Engineer: A lone arginine stands among the acidic side chains of this site, on a putative Streptococcus lipoprotein. The target sequence, possibly a single domain, is: MLKQKQLAYLKDHEQEIVDFVKSKSSKIESVQIYWDETQWIEGGNGTPQGGDEVIEIFGTVNQLEDSGWRVDVVFDSDQKMTFSMGQHISIKGDNIE

The starting antibody Fv, numbered sequentially along each chain, is: VH: DVQLQESGPSLVKPSQTLSLTCSVTGDSVTNLPLSWIRKFPGNRLEYMGYVLRSGRTFYNPSLKSRISITRDTSKNQYYLDLNSVTTEDTATYYCANYHLDYWGQGTLVTVSA VL: DIVLTQSPATLSVTPGNSVSLSCRASQSVDKYLHWYQQKSHESPRLLIKYATNRESGIPSRFSGSGSGTDFTLSINSVETEDFGMYFCQQDSSMNHTFGGGTKLEIK

Folding the sequences together gives this model.
């Protein structure tokens, strides 16, 4: 249930994710997000309860099936999203940024 | 608890296709992105590739012309096929989830005439 | 490919002493560097993820530090069960790579 709400929120803010990915290289003309690949993982802190939750979002660029990226999202205590490139944007296995 | 177990032949002849199975219990293959990794003699690890929840794959460029990772949702299994093997493909093969925090026990495959 | 260079290749230590293991990346991997332990006849075991975050159940004597290209795994007061191979791994690129490993052995 919480994961479905988080996913819906991320979809509603899709343009922010697109802009973030595009900002990494002028070679990026379009961004494709594959929402059915989204994962939730525990960030770790050495305790049984685990650390902060990380939401992994995956996609491609420029409609290229052999491209890929991963954006990691963490919500802070104010429920604001923090984005980072969890995986460099790459084409044919080569990082372009 | 998620458990992964590799199975397949322990001996494969050069030029043949190495085919391995990763059996999954405790979760569905449709929820579990999966990786294949191998460890060569001398303790070198090589990441071979992954398959995401959607079925979309990535293959290590050094292997991409020879490797295929597939799955069967009805059997809850993943498969690794590596074509045209040579003795340099002798290794212990592991399946693991995408994040590499759950590993199978590994299976040694020897490529020999 | 992002090359991960681990040093030293072998580290001999008397139990109770502390050690540091190095992993250097050929390009920045940000915080996306993870540490594994592999003992003889076992599968790799995740120790540290995201450079600094201990996996659940990992003893507090293990810690990770660094970001970008230079990373360290520290083991405070090595115990006999800690001997084995240690690998760093990055997933900052589509082509995930491992370091060559450090063998931790008894002195």
């Amino acid at each position: 249930m919480l994961k479905q709400k988080q996913l819906a929120y991320l979809k509603d803010h899709e343009q922010e994710i697109v802009d973030f990915v595009k900002s990494k290289s002028s070679k990026i003309e379009s961004v494709q997000i594959y929402w059915d690949e989204t994962q939730w993982i525990e960030g770790g802190n050495g305790t049984p309860q685990g650390g902060d939750e990380v939401i992994e979002i995956f996609g491609t660029v420029n409609q290229l099936e052999d491209s890929g990226w991963r954006v990691d999202v963490v919500f802070d205590s104010d429920q604001k999203m923090t984005f980072s490139m969890g995986q460099h944007i790459s084409i044919k296995g080569d990082n372009i940024e | 608890d998620v458990q992964l177990q590799e199975s397949g032949p322990s001996l494969v002849k050069p030029s043949q296709t190495l085919s391995l199975t990763c059996s999954v219990t405790g979760d569905s293959v449709t929820n579990l992105p999966l990786s294949w990794i191998r460890k060569f003699p001398g303790n070198r690890l090589e990441y071979m590739g992954y398959v995401l929840r959607s079925g979309r794959t990535f293959y290590n460029p050094s292997l991409k012309s020879r490797i295929s990772i597939t799955r069967d949702t009805s059997k809850n299994q993943y498969y690794l096929d590596l074509n045209s093997v040579t003795t340099e493909d002798t290794a212990t093969y592991y399946c693991a989830n995408y994040h590499l925090d759950y590993w199978g026990q590994g299976t040694l495959v020897t490529v020999s005439a | 490919d992002i090359v991960l260079t681990q040093s030293p290749a072998t580290l001999s230590v008397t139990p109770g002493n502390s050690v540091s293991l190095s992993c250097r990346a050929s390009q920045s991997v940000d915080k996306y560097l993870h540490w594994y332990q592999q003992k003889s006849h076992e599968s790799p075991r995740l120790l540290i993820k995201y450079a600094t975050n201990r996996e659940s159940g990992i003893p507090s004597r293990f810690s990770g530090s660094g970001s970008g290209t230079d990373f360290t795994l520290s083991i405070n007061s090595v115990e006999t069960e800690d001997f084995g191979m240690y690998f760093c791994q990055q997933d900052s690129s589509m082509n995930h790579t491992f370091g060559g490993g450090t063998k931790l052995e008894i002195k």

Analyst: That arginine is the target's R70. Every structure and binding outcome here is predicted from a modelled interface, not measured.

Engineer: What does VL K49→Y/M94→L do, in the framework and CDR-L3?

Analyst: It brings a large predicted loss. Y49 trades lysine's contacts with target E42 and G43 for G44, and L94 loses target S67 and Q87. The pose shifts, parting VH Y98 from target R70 and VL Y32 from target D72. Neither mutation can be blamed alone.

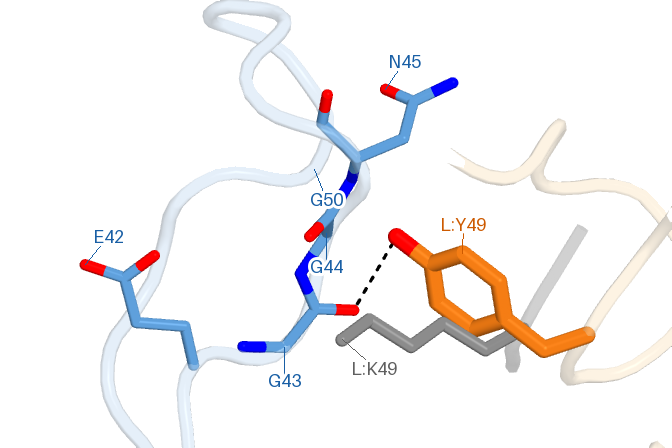
VL K49→Y near target E42, G43 and G44, with the old side chain gray, the new one orange and target residues blue. In every panel, a dashed line is a polar contact in that particular model; a bond that most other predictions lack is treated as absent in the text.

Engineer: And VL S92→L, in CDR-L3?

Analyst: Computed binding holds level. Leucine keeps the backbone hydrogen bond to target H88 and replaces serine's side-chain bond with packing along G86 to H88, apparently an even trade. The parent sequence stays.

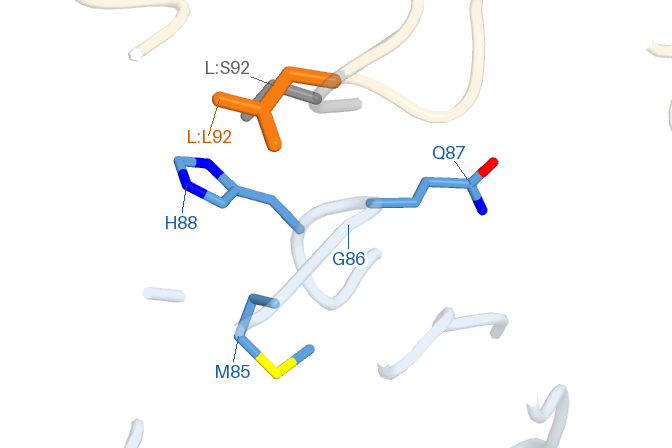
VL S92→L beside target G86, Q87 and H88.

Engineer: What about VH F58→R, in CDR-H2?

Analyst: The prediction is essentially unchanged. Phenylalanine has no persistent target contact, while arginine hydrogen-bonds to the backbone of target S67. That brings no net benefit, so it is not kept.

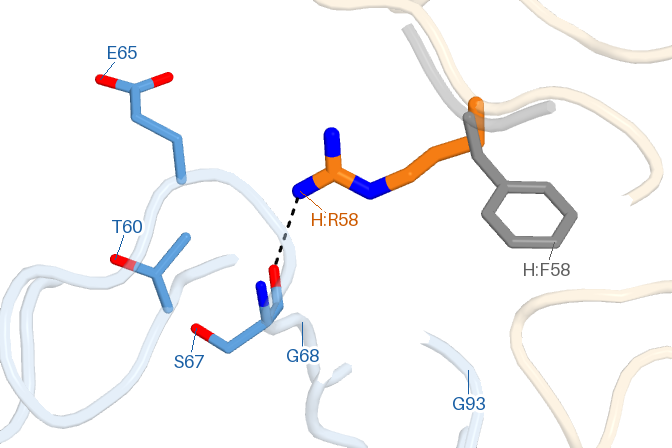
VH F58→R near target E65, S67 and G68.

Engineer: How does VH Y98→H fare in CDR-H3?

Analyst: Computed binding goes down. Tyrosine rests against target F58 and hydrogen-bonds to R70, whereas histidine only grazes F58. The smaller ring probably cannot span both partners.

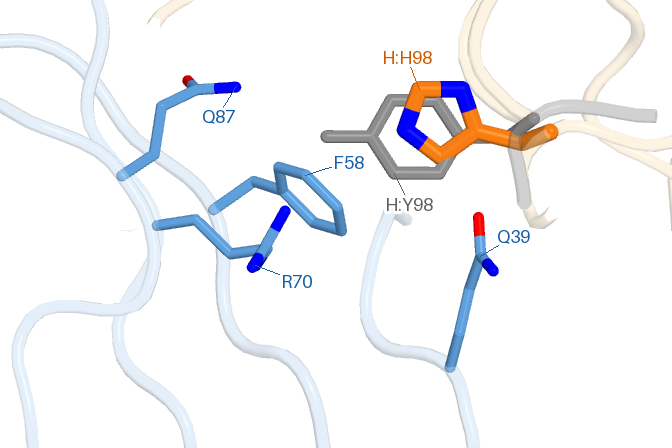
VH Y98→H with target F58 and R70.

Engineer: What happens with VH P33→A and VL M94→Q together, in CDR-H1 and CDR-L3?

Analyst: The modelled interface improves, and both enter the parent sequence. A33 largely gives up proline's contact with target Q39, against which VH H99 now packs. Q94 drops methionine's contacts with target S67 and G68, keeps Q87 and hydrogen-bonds to S90. An amide plausibly suits that polar patch, but the credit belongs to the pair.

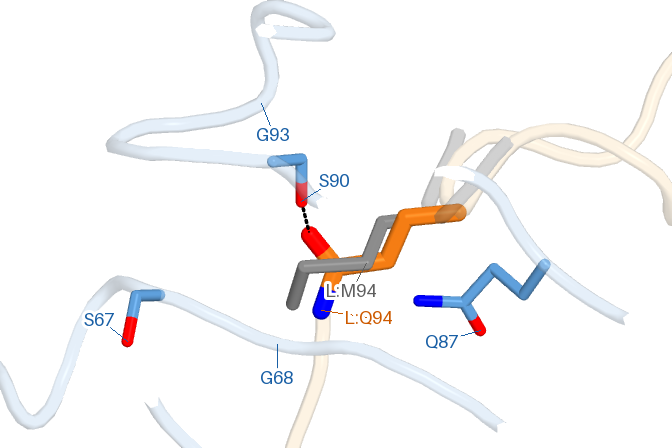
VL M94→Q near target Q87 and S90.

Engineer: On that background, what about VH H99→N, in CDR-H3?

Analyst: It is a predicted gain, and joins the parent sequence. Like histidine, asparagine hydrogen-bonds to target Q39 and E56 and leans on I41, but it no longer packs against Q39 or E56. The smaller amide may make those bonds with less crowding, though the contacts alone don't explain the gain.

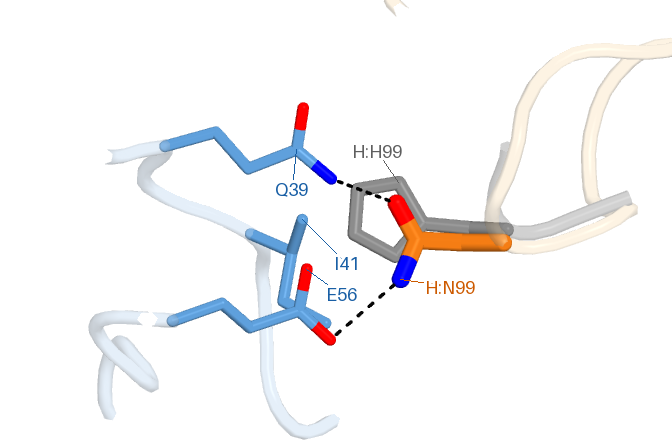
VH H99→N among target Q39, I41 and E56.

Engineer: VH R56→K, in CDR-H2, keeps the charge. What follows?

Analyst: Computed binding goes down sharply. Arginine forms a salt bridge with target E37, lies against Y34 and bonds to the S67 backbone. Lysine keeps only that backbone bond, adding another to E65. Charge alone seems insufficient without arginine's reach and flat guanidinium group.

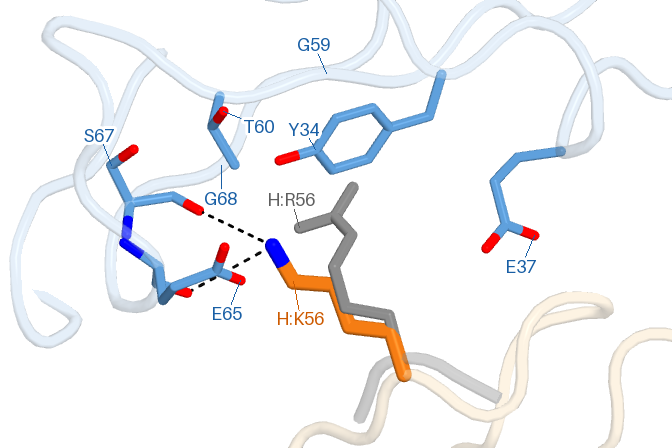
VH R56→K with target Y34, E37, E65 and S67.

Engineer: And VH Y98→W with VL Y32→K, in CDR-H3 and CDR-L1?

Analyst: The modelled interface deteriorates greatly. W98 keeps target F58 but leaves R70 for Q39 and E56, while VH N99 loses its hydrogen bonds to those same residues. K32 forms a salt bridge with target D72 but gives up tyrosine's bond to S84 and its packing against D72 and M85. Either mutation, or both, could be responsible.

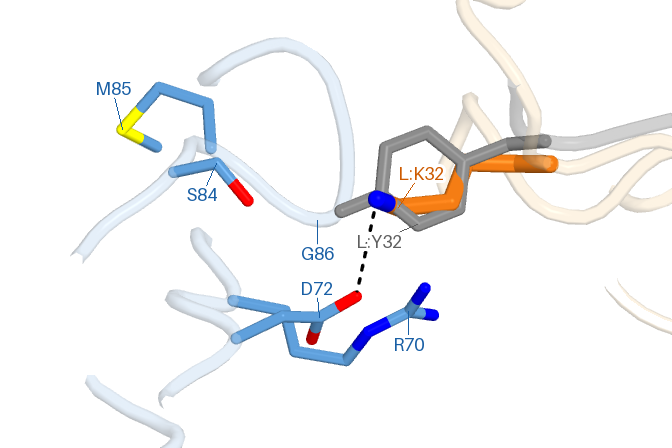
VL Y32→K beside target D72, S84, M85 and G86.

Engineer: What comes of VH R53→L with VL Q94→S, in CDR-H2 and CDR-L3?

Analyst: No real change is predicted. L53 exchanges a hydrogen bond to the target T38 backbone for packing against Q39, and S94 only brushes target Q87 and S90. New bonds from VH Y50 and Y98 to target Q87 may compensate. Neither mutation is carried forward.

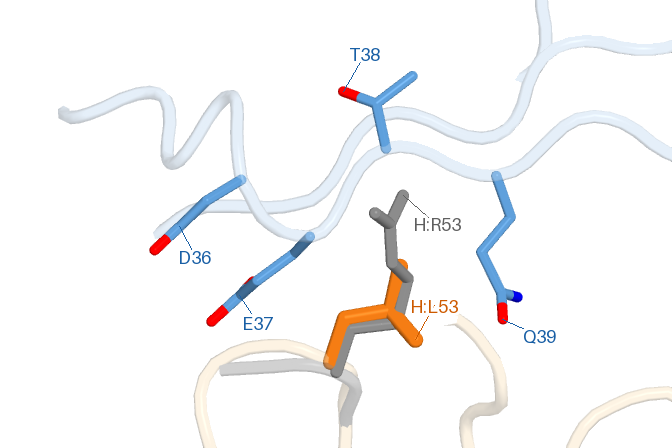
VH R53→L near target E37, T38 and Q39.

Engineer: What does the isomer swap VH L52→I do in CDR-H2?

Analyst: It is expected to hurt a great deal. Leucine touches target E37 and F58, but isoleucine reaches only E37, and VH Y98 stops packing against target R70. Branching closer to the backbone probably spoils the fit around F58.

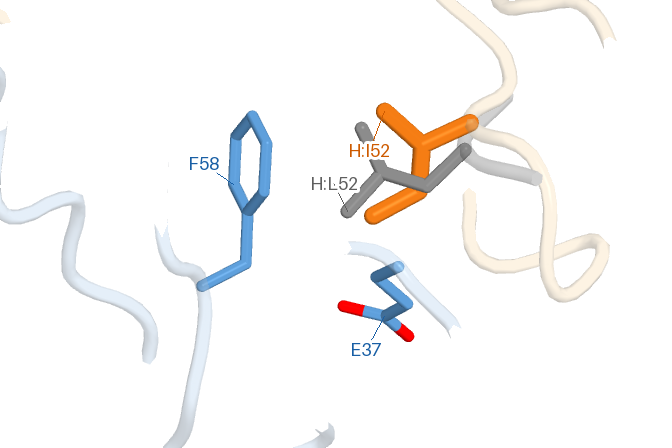
VH L52→I with target E37 and F58.

Engineer: Back at VH 56, how about R56→W?

Analyst: This candidate is a predicted loss, though smaller than with lysine. Tryptophan lies against target Y34, G59 and T60 but forfeits the E37 salt bridge and the S67 bond. Both replacements lose that bridge, suggesting it matters, and the ring's packing may soften the cost.

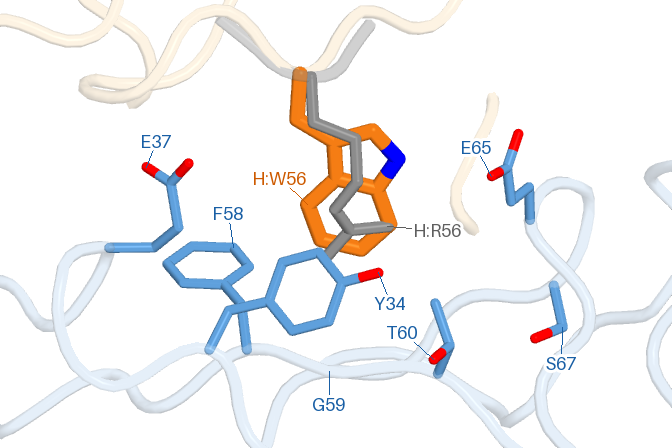
VH R56→W near target Y34, E37, G59 and T60.

Engineer: What about VL R54→Y, in CDR-L2?

Analyst: The modelled interface is about as good as before, and arginine stays. Tyrosine keeps the backbone pairing with target N45 while losing contact with G46. This position bonds through its main chain, which may explain the tolerance.

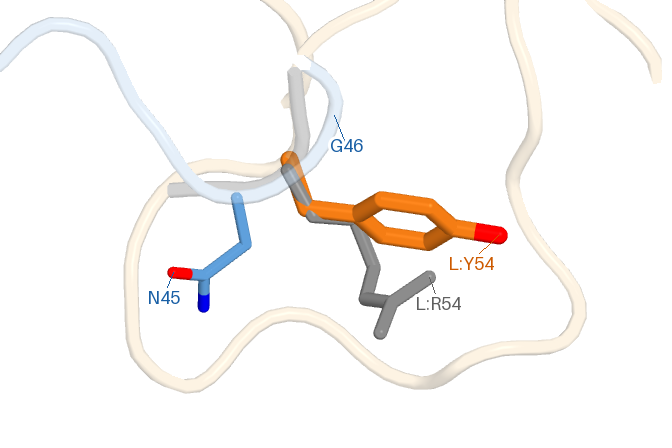
VL R54→Y beside target N45 and G46.

Engineer: And VL Y50→K, in the same loop?

Analyst: Computed binding goes down. Lysine gains a salt bridge to target D72 but abandons tyrosine's packing against G43 and V54. Covering that surface seems worth more than an ion pair, which must compete with water.

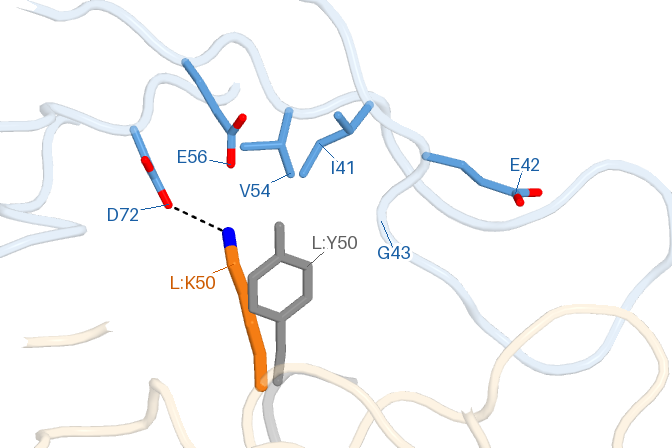
VL Y50→K with target G43, V54 and D72.

Engineer: Does VL S28→V, in CDR-L1, matter?

Analyst: It makes little predicted difference and is not adopted. Serine in the parent sequence and valine both sit at the rim, scarcely reaching target H88.

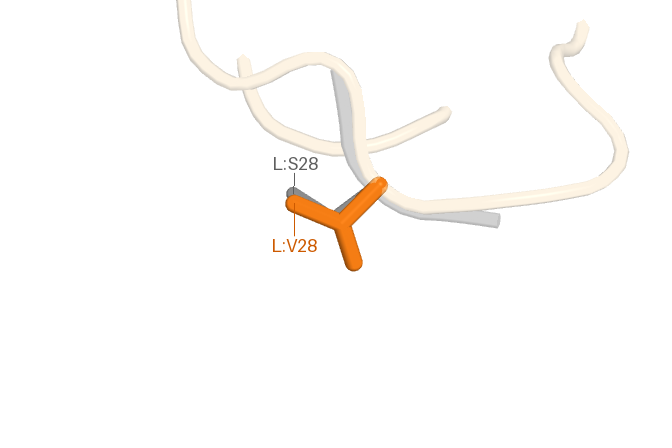
VL S28→V, with no target residue close enough to be drawn.

Engineer: What does VL N53→F do in CDR-L2?

Analyst: The modelled interface deteriorates. Asparagine hydrogen-bonds to the target G43 backbone and rests on G44, while phenylalanine hardly meets either. Nearby, VL R54 and S56 lose their bonds to target G46 and T47. This glycine-rich loop mostly offers backbone, so a small polar partner likely suits this spot.

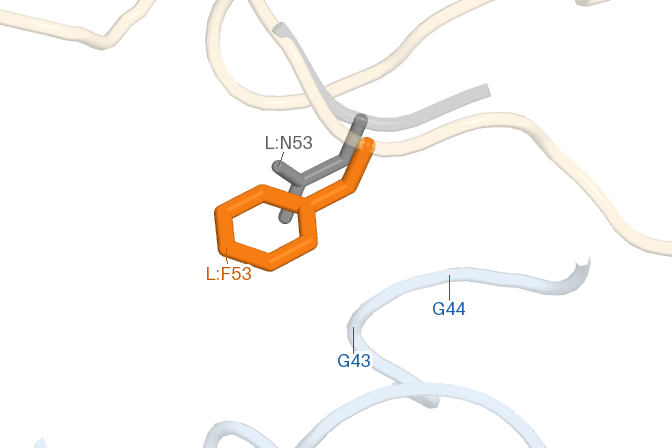
VL N53→F beside target G43 and G44.

Engineer: And VL S56→F, further along?

Analyst: Computed binding stays about the same. Serine's hydrogen bond to the target T47 backbone gives way to packing against T47 and P48. Here the ring finds a surface, which seemingly offsets the lost bond. Serine remains.

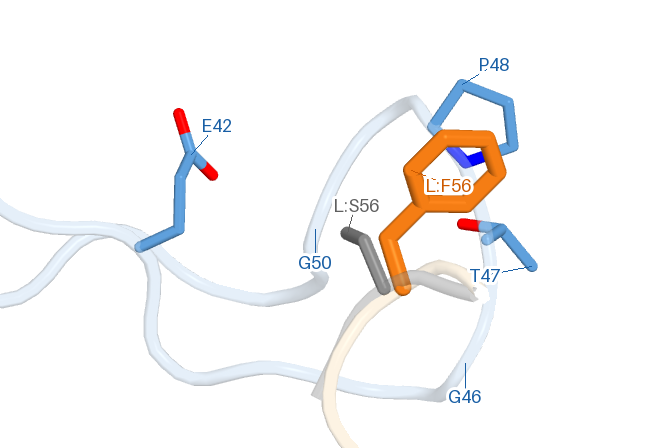
VL S56→F near target T47 and P48.

Engineer: Which design comes out best overall?

Analyst: The one with VH P33→A/H99→N and VL M94→Q. It shows a large predicted gain over the start, with a confidently modelled interface. Its sequence is: VH: DVQLQESGPSLVKPSQTLSLTCSVTGDSVTNLALSWIRKFPGNRLEYMGYVLRSGRTFYNPSLKSRISITRDTSKNQYYLDLNSVTTEDTATYYCANYNLDYWGQGTLVTVSA VL: DIVLTQSPATLSVTPGNSVSLSCRASQSVDKYLHWYQQKSHESPRLLIKYATNRESGIPSRFSGSGSGTDFTLSINSVETEDFGMYFCQQDSSQNHTFGGGTKLEIK

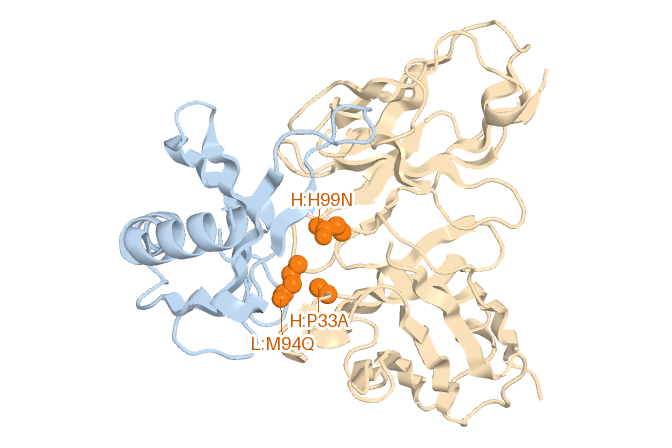
The whole final complex, with the target pale blue, the binder pale orange and side chains that differ from the start as orange spheres.

Engineer: So what does this target want from a binder?

Analyst: The predictions favor leucine at VH 52 against target F58, arginine at VH 56 for E37 and Y34, and tyrosine at VH 98 spanning F58 and R70. At VH 99, they prefer asparagine to histidine for bonding to target Q39 and E56. Along the target's glycine-rich loop, they favor tyrosine at VL 50 and asparagine at VL 53.

VL K49, Y32 and Q94 and VH A33 also belong to the best design, but their evidence comes only from paired mutations. VL D91 forms a salt bridge with target R70 and is never varied. VH 58 and VL 28, 54, 56 and 92 tolerate the replacements tried.

The predictions argue against assuming that similar side chains are interchangeable at VH 52, 56 or 98, trading aromatic packing for a salt bridge at VL 50, or putting a bulky nonpolar ring at VL 53, where the target offers a backbone hydrogen bond.